# Interface changes in a nanobody designed against 2-iminobutanoate/2-iminopropanoate deaminase

The target was a bilaterian 2-iminobutanoate/2-iminopropanoate deaminase.

Target sequence: MSSIIRKIINTSKAPAAIGPYSQAVVVDRTMYVSGQLGMDPASGQLVEGGVQAQTKQALVNMGEILKEAGCGYDSVVKTTVLLADMNDFVSVNDVYKTFFSSSFPARAAYQVAALPRGGLVEIEAVAVLGPLTEVS

Starting nanobody, numbered sequentially along the chain: QVQLQESGGGLVQPGGSLRLSCAASGFTFDDYAMSWVRQAPGEGREWVSSITWNGKYTYYADSVKGRFTIARDNVKNTLYLLMDSLKSDDTAVYYCARGSKGSTSRLDSWGQGTQVTVSS

Here is the predicted structure of the unmutated complex.
Amino acid sequence: MSSIIRKIINTSKAPAAIGPYSQAVVVDRTMYVSGQLGMDPASGQLVEGGVQAQTKQALVNMGEILKEAGCGYDSVVKTTVLLADMNDFVSVNDVYKTFFSSSFPARAAYQVAALPRGGLVEIEAVAVLGPLTEVS
Amino acid sequence: QVQLQESGGGLVQPGGSLRLSCAASGFTFDDYAMSWVRQAPGEGREWVSSITWNGKYTYYADSVKGRFTIARDNVKNTLYLLMDSLKSDDTAVYYCARGSKGSTSRLDSWGQGTQVTVSS
């Protein structure tokens, strides 16, 4: 009897998991990426420059986790964007659109009461491993 | 110019084994995830297996799990597919393919393929 394979993804090029979670988990071909804050992986601190700088760093961190698993932003099929302030959504989108291609992931975006470390944005993702064929 | 050259195909009986090789040149091999894709006569291409740039993670289609093993040698710039317990349904041309930089969802370079035939 074969079991379902679960893989833990870990890279030093993204912020370390400092709690009871993994940077990402893969089950079969589906990859669940933990929410990324705009945190510099070396210093462990939120980057300066406000919500756009934090959005960029969060997506860079996500990219390192995706690369470790053997995929990239084009593998992402779903994101959830958590905001400290919904008024930042347009500013976040201006950065977000530079990381994803015209085949954008499905998305939810909403404001939360607070984010860890006083973050302004947190982005989680679901990705699918292996090649994808676009159909229209 | 990216070059991918497969070898090791052939005729084998059901339950038999083969090892495919893919020699890579013209790019920095250990920067890229690599995949095997197969195509049976009259059918579309079917993804078989992928391996990360450093070999740490491997992925398999359900149809080959437990029977096929993907491996890479980043010193020799070679990708492998070890195929065990072969079935007639495994008959296909097997292609070595490179993922585009920064994404494995798009395969940007392909070899010419090697034929694997499983028949009694």
């Amino acid at each position: 009897m074969s079991s379902i394979i679960r893989k833990i993804i870990n890279t030093s090029k993204a912020p370390a998991a400092i709690g009871p979670y993994s940077q990402a988990v893969v089950v079969d071909r589906t990859m669940y990426v933990s929410g990324q804050l705009g945190m510099d992986p070396a210093s462990g601190q939120l980057v300066e420059g406000g919500v756009q700088a934090q959005t960029k760093q969060a997506l860079v961190n996500m990219g390192e986790i995706l690369k470790e698993a053997g995929c990239g932003y084009d593998s992402v099929v779903k994101t959830t964007v958590l905001l400290a302030d919904m008024n930042d959504f347009v500013s976040v989108n201006d950065v977000y659109k530079t990381f994803f291609s015209s085949s954008f992931p499905a998305r939810a975006a909403y404001q939360v009461a607070a984010l860890p470390r006083g973050g302004l944005v947190e982005i989680e993702a679901v990705a699918v491993l292996g090649p994808l064929t676009e159909v229209s | 110019q990216v070059q991918l050259q497969e070898s090791g195909g052939g005729l084998v009986q059901p339950g038999g084994s083969l090892r495919l090789s893919c020699a890579a040149s013209g790019f920095t091999f250990d920067d890229y995830a690599m995949s095997w894709v197969r195509q049976a006569p009259g059918e579309g291409r079917e993804w078989v297996s992928s391996i990360t740039w450093n070999g740490k993670y491997t992925y398999y289609a359900d149809s080959v799990k437990g029977r096929f093993t993907i491996a890479r040698d980043n010193v020799k710039n070679t990708l492998y597919l070890l195929m065990d317990s072969l079935k007639s349904d495994d008959t296909a041309v097997y292609y070595c393919a490179r993922g585009s930089k920064g994404s494995t969802s798009r395969l940007d370079s392909w070899g010419q393929g090697t034929q694997v035939t499983v028949s009694s």

All structures and outcomes below were computed, and none was measured.

## 1. Y59G, S103T, T104Q

Binder Y59, in CDR2, lay against target K7, A69 and L129 and hydrogen-bonded to the A69 backbone. In CDR3, S103 grazed target C71, G72, D74 and S75, and T104 bonded to the target G70 backbone. With Y59G, S103T and T104Q, predicted affinity was much lower, and no reliable complex emerged. Losing the aromatic ring was a plausible cause, although it was not tested separately.

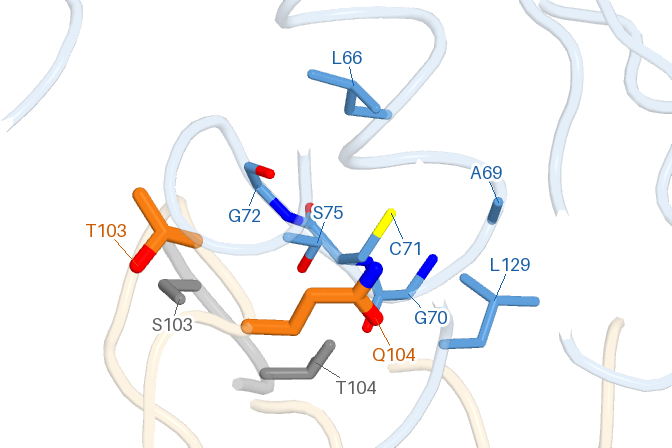
T104Q and S103T overlaid on the earlier pose, with old side chains gray, new ones orange and target residues, including G70, C71 and S75, blue. The close-ups each come from a single predicted structure, whose polar contacts are dashed; some don't hold up in repeat predictions, and the text doesn't count them.

## 2. T104A

T104A shortened the binder threonine that bonded to the target G70 backbone. Predicted affinity was essentially unchanged. A104 bonded to G70 through its own backbone, suggesting that the threonine hydroxyl was dispensable. The starting sequence remained the working design.

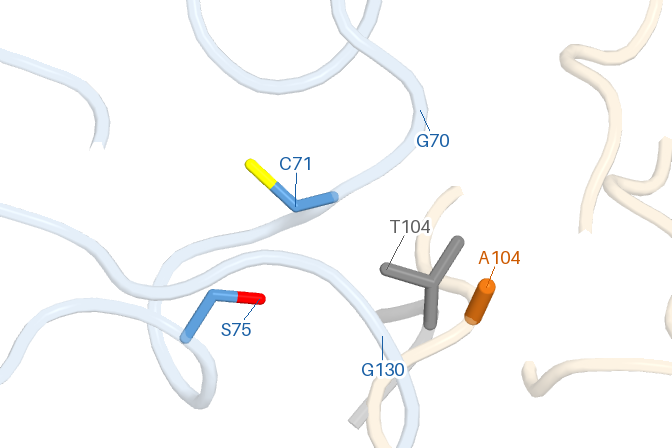
T104A beside target G70, C71, S75 and G130.

## 3. G102Y

G102Y replaced a CDR3 glycine that only brushed target C71. Predicted affinity increased, and this mutant became the working design. Y102 rested against target K67, and binder S105 gained a hydrogen bond to target D74. The ring probably covered the hydrocarbon portion of this helical lysine, which glycine could not do.

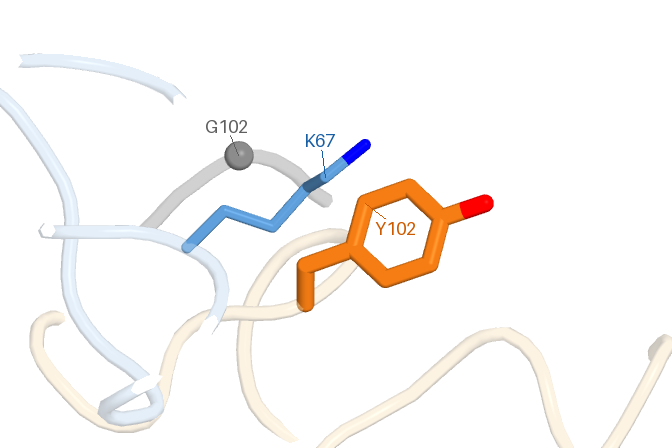
G102Y beside target K67, with the old binder overlaid on the new pose.

## 4. K56N, Y57R, T58K, Y59W

K56N, Y57R, T58K and Y59W altered a continuous stretch of CDR2. Binder K56 had formed a salt bridge with target E68, while Y57 contacted target I9, N10 and E68. The T58 backbone bonded to target K7, and Y59 met target K7, A69 and L129. The predicted effect was strongly negative, leaving the binder's placement uncertain. Lost tyrosine contacts or added positive charge near K7 could have contributed.

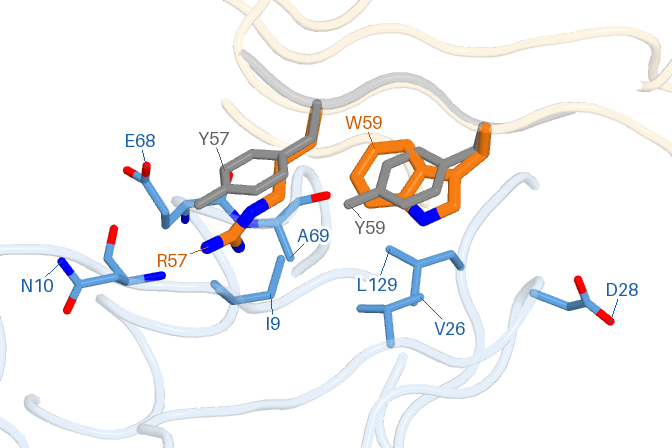
Y59W and Y57R overlaid on the earlier pose near target I9, E68, A69 and L129.

## 5. S103N, T104A

S103N replaced a binder serine lying against target C71, and T104A replaced the threonine whose backbone bonded to target G70. Predicted affinity was higher, and both changes were kept. N103 retained the C71 contact and added hydrogen bonds to target D74 and the G72 backbone, while binder S105 lost its D74 bond. A104 preserved the G70 bond. Because T104A alone had been neutral, the longer polar reach of asparagine was the likelier explanation.

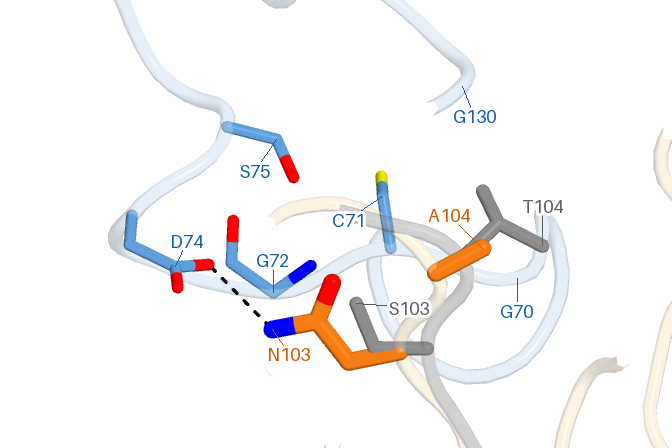
S103N and T104A beside target G70, C71, G72 and D74.

## 6. Y57H, A104S, S105Y

Binder Y57 lay against target I9 and E68 and bonded to the I8 and N10 backbones. Binder A104 and S105 made backbone bonds with target G70 and L132, respectively. After Y57H, A104S and S105Y, predicted affinity decreased sharply. The modelled complex was too uncertain to trace the loss to any one change.

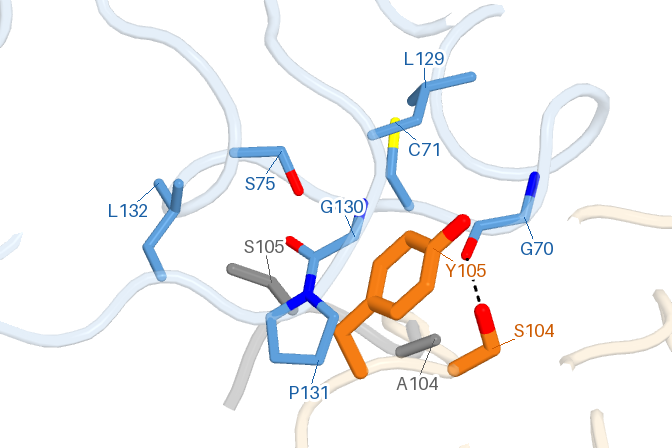
S105Y and A104S near target G70, C71 and L129 through L132.

## 7. Y57W, Y59F, R106S

Y57W and Y59F replaced the binder tyrosines that bonded to the target backbone, the first at I8 and N10 and the second at A69. R106S removed an arginine paired with target D74 and E134. Predicted affinity was lower. W57 contacted target K7, I8 and I9, and F59 contacted target K7, A69 and L129, but neither retained those hydrogen bonds. S106 made a hydrogen bond to D74 in place of the salt bridges. Aromatic packing apparently did not offset the combined polar losses.

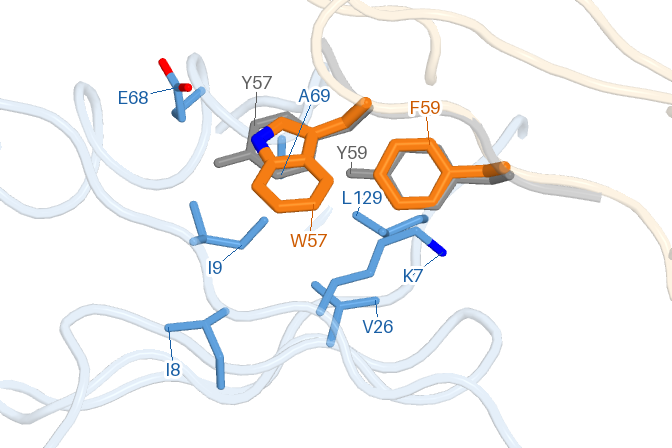
Y59F and Y57W near target K7, I9, A69 and L129.

## 8. N103L

N103L replaced the binder asparagine that touched target C71 and bonded to G72 and D74. This single change had a large negative predicted effect, and no dependable binding geometry remained. Leucine is similar in size, but its side chain cannot hydrogen-bond, which suggested that this site favored polarity.

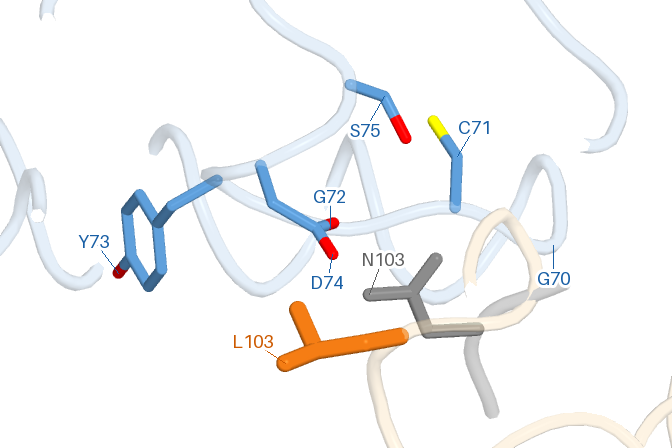
N103L beside target G70 through S75.

## 9. D108G

D108G removed a CDR3 carboxylate that had no persistent contact with the target. The predicted effect was about neutral, and the change was not kept. G108 also lacked a lasting contact, consistent with a position outside the interface.

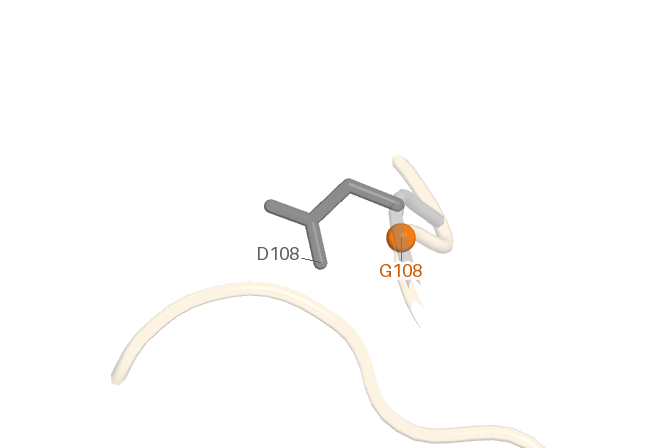
D108G, with no target residue near enough to be drawn.

## 10. D31A, Y57F, S105P

Binder D31, in CDR1, had no stable target partner. Y57 bonded to the target I8 and N10 backbones, and the S105 backbone bonded to target L132. Predicted affinity was far lower with D31A, Y57F and S105P, and the binder could not be placed reliably. Phenylalanine lacks the tyrosine hydroxyl, and proline restricts the backbone and removes its amide hydrogen, so either might have been responsible.

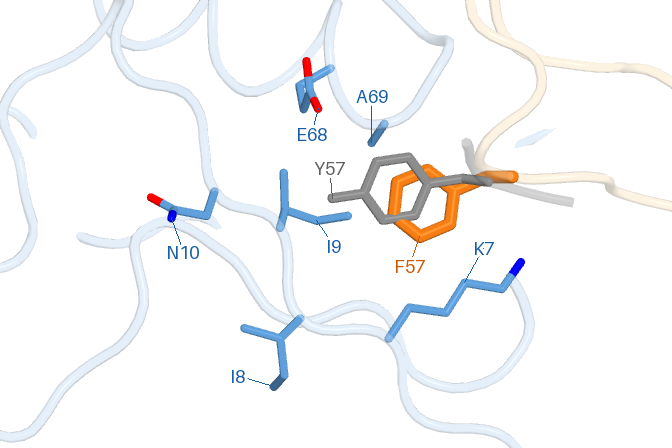
Y57F near target I8, I9, N10 and E68.

## 11. K56E, T58K, Y102M

K56E reversed the binder charge paired with target E68, and T58K added a charge where the backbone bonded to target K7. Y102M replaced a residue contacting target K67 and C71. Predicted affinity decreased greatly, with no well-defined complex. Like charges facing E68 and K7 offered one possible explanation, and loss of the ring another.

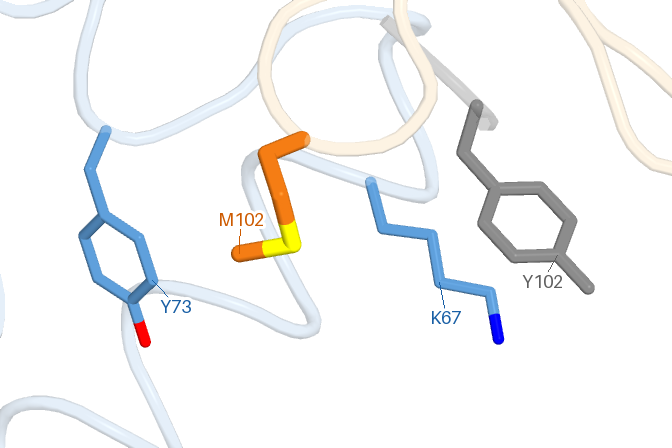
Y102M overlaid on the earlier pose near target K67 and Y73.

## 12. Y57G, A104T, S105D

Y57G removed the binder ring lying against target I9 and E68, while A104T and S105D altered residues whose backbones bonded to target G70 and L132. The predicted effect was strongly negative, and new contacts could not be assigned. Threonine had been tolerated at 104, making the missing ring or a new carboxylate near target D74 more likely causes.

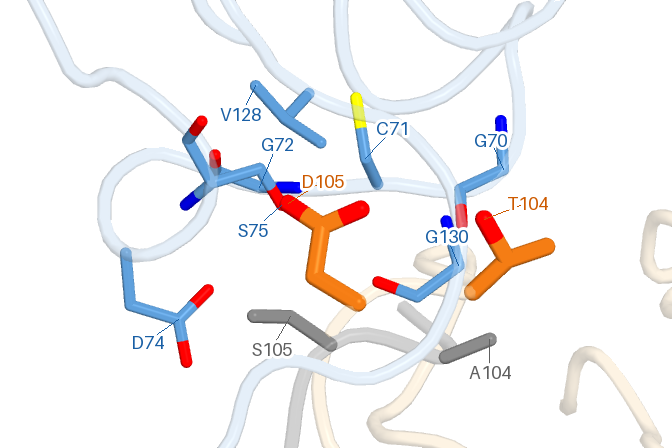
S105D and A104T overlaid on the earlier pose near target G70, D74 and S75.

## 13. Y102M, N103S, A104G, R106G

In CDR3, Y102 contacted target K67 and C71, N103 bonded to target G72 and D74, A104 bonded to target G70, and R106 paired with target D74 and E134. With Y102M, N103S, A104G and R106G, predicted affinity was much lower. No convincing arrangement was found, perhaps because several contacting side chains were lost while the glycines loosened the loop.

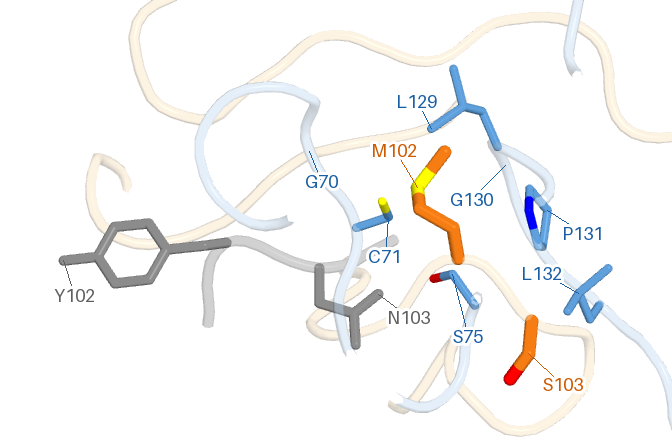
Y102M and N103S overlaid on the earlier pose, with target G70, C71, S75 and L129 through L132.

## 14. S50R, T58R, Y59H

Binder S50 skimmed target G130 and P131, the T58 backbone bonded to target K7, and Y59 engaged target A69 and L129. S50R, T58R and Y59H together decreased predicted affinity steeply and left the binding geometry unresolved. Crowding at 50, repulsion from K7 or lost tyrosine contacts could each have played a part.

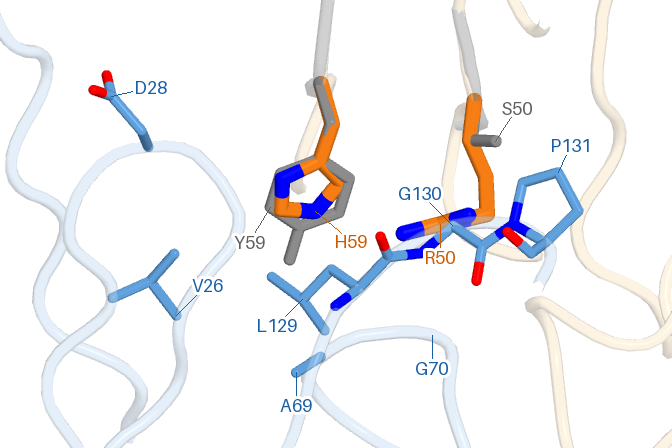
Y59H and S50R overlaid on the earlier pose near target A69, L129, G130 and P131.

## 15. W53H, Y57W, T58A, L107F

This mutant combined W53H, Y57W, T58A and L107F. Binder W53 had grazed target K67, and Y57 had contacted target I8, I9, N10 and E68. T58 bonded to target K7, and L107 rested on target P131. The predicted effect was positive, and all four changes entered the working design.

W57 lay against target K7 and I9, F107 retained the P131 contact, and framework W47 gained contact with target G130. H53 and A58 touched the target only lightly. The bond from position 58 to K7 was lost, as were the links from binder K56 to target E68 and binder S105 to target L132. A close approach between like charges, binder D62 and target D28, also disappeared. Better packing and less repulsion may have outweighed the losses, but the contacts gave no clear explanation.

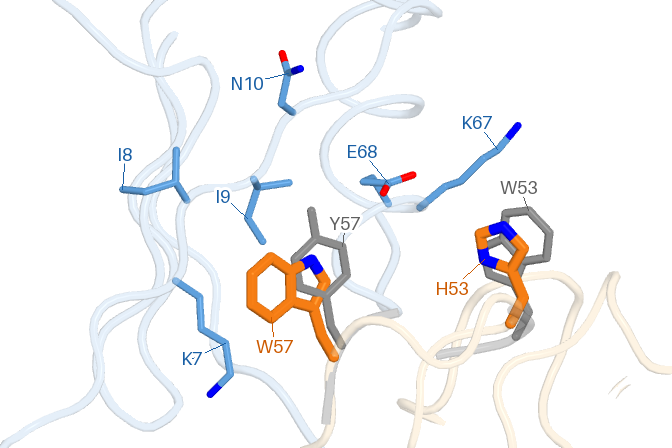
Y57W and W53H near target K7, I9, K67 and E68.

## 16. T52S, K101P, S105Y

Binder T52 lay against target A69, K101 had no persistent partner, and S105 now bonded to target S75. With T52S, K101P and S105Y, predicted affinity was much higher, and all three were kept.

Y105 bonded to the target G70 and G130 backbones and nestled against target C71, L129, G130 and P131, whereas S52 and P101 made only glancing contacts. Binder H53 gained packing with target K67 and a bond to E68, and W57 reached target A69. Binder Y59 lost contact with target K7, and N103 lost its packing with target C71 and its earlier bond to D74.

Y105 plausibly helped by bridging two target loops, but it was not tested alone. The same change had accompanied a large decrease in mutant 6, so the surrounding sequence probably mattered.

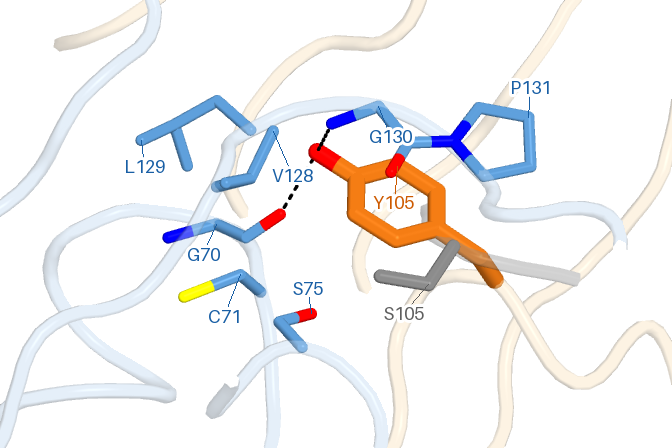
S105Y beside target G70, C71 and V128 through P131.

## Final design and target preferences

Mutant 16 was the best design, with a confidently modelled interface and far higher predicted affinity than the starting nanobody.

Final sequence: QVQLQESGGGLVQPGGSLRLSCAASGFTFDDYAMSWVRQAPGEGREWVSSISHNGKWAYYADSVKGRFTIARDNVKNTLYLLMDSLKSDDTAVYYCARGSPYNAYRFDSWGQGTQVTVSS

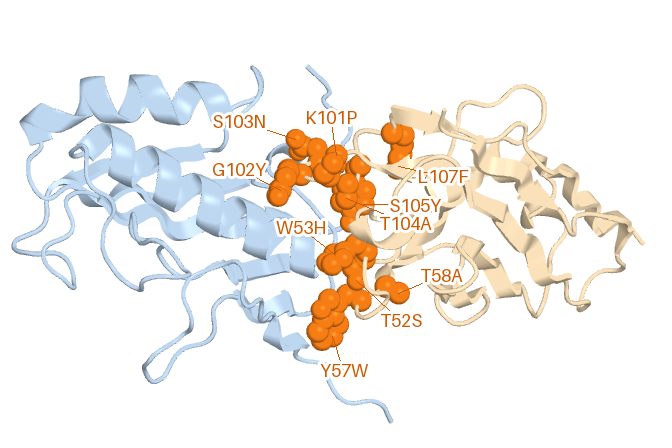
The final complex, with the target pale blue, the binder pale orange and side chains that differ from the start as orange spheres.

The predictions favored a CDR3 combining aromatic packing with hydrogen bonds to the target backbone. Binder Y102 covered the target helix at G63, E64 and K67, and Y105 spanned the target loops around G70 and G130. Between them, polar N103 bonded to the target Y73 and D74 backbones, and alanine sufficed at 104. Binder R106 supplied a positive partner for target D74.

In CDR2, the favored design placed a large aromatic at 57 over target K7, I9 and A69, a tyrosine at 59 against target A69 and L129, and polar H53 and N54 beside target E68. Binder W47 provided a further ring against target R29, G130 and P131.

The predictions most directly disfavored leucine at 103. Combined changes also argued, less certainly, against shrinking or removing the rings at 57, 59 and 102, losing the charge at 106, and placing a positive side chain at 58 near target K7.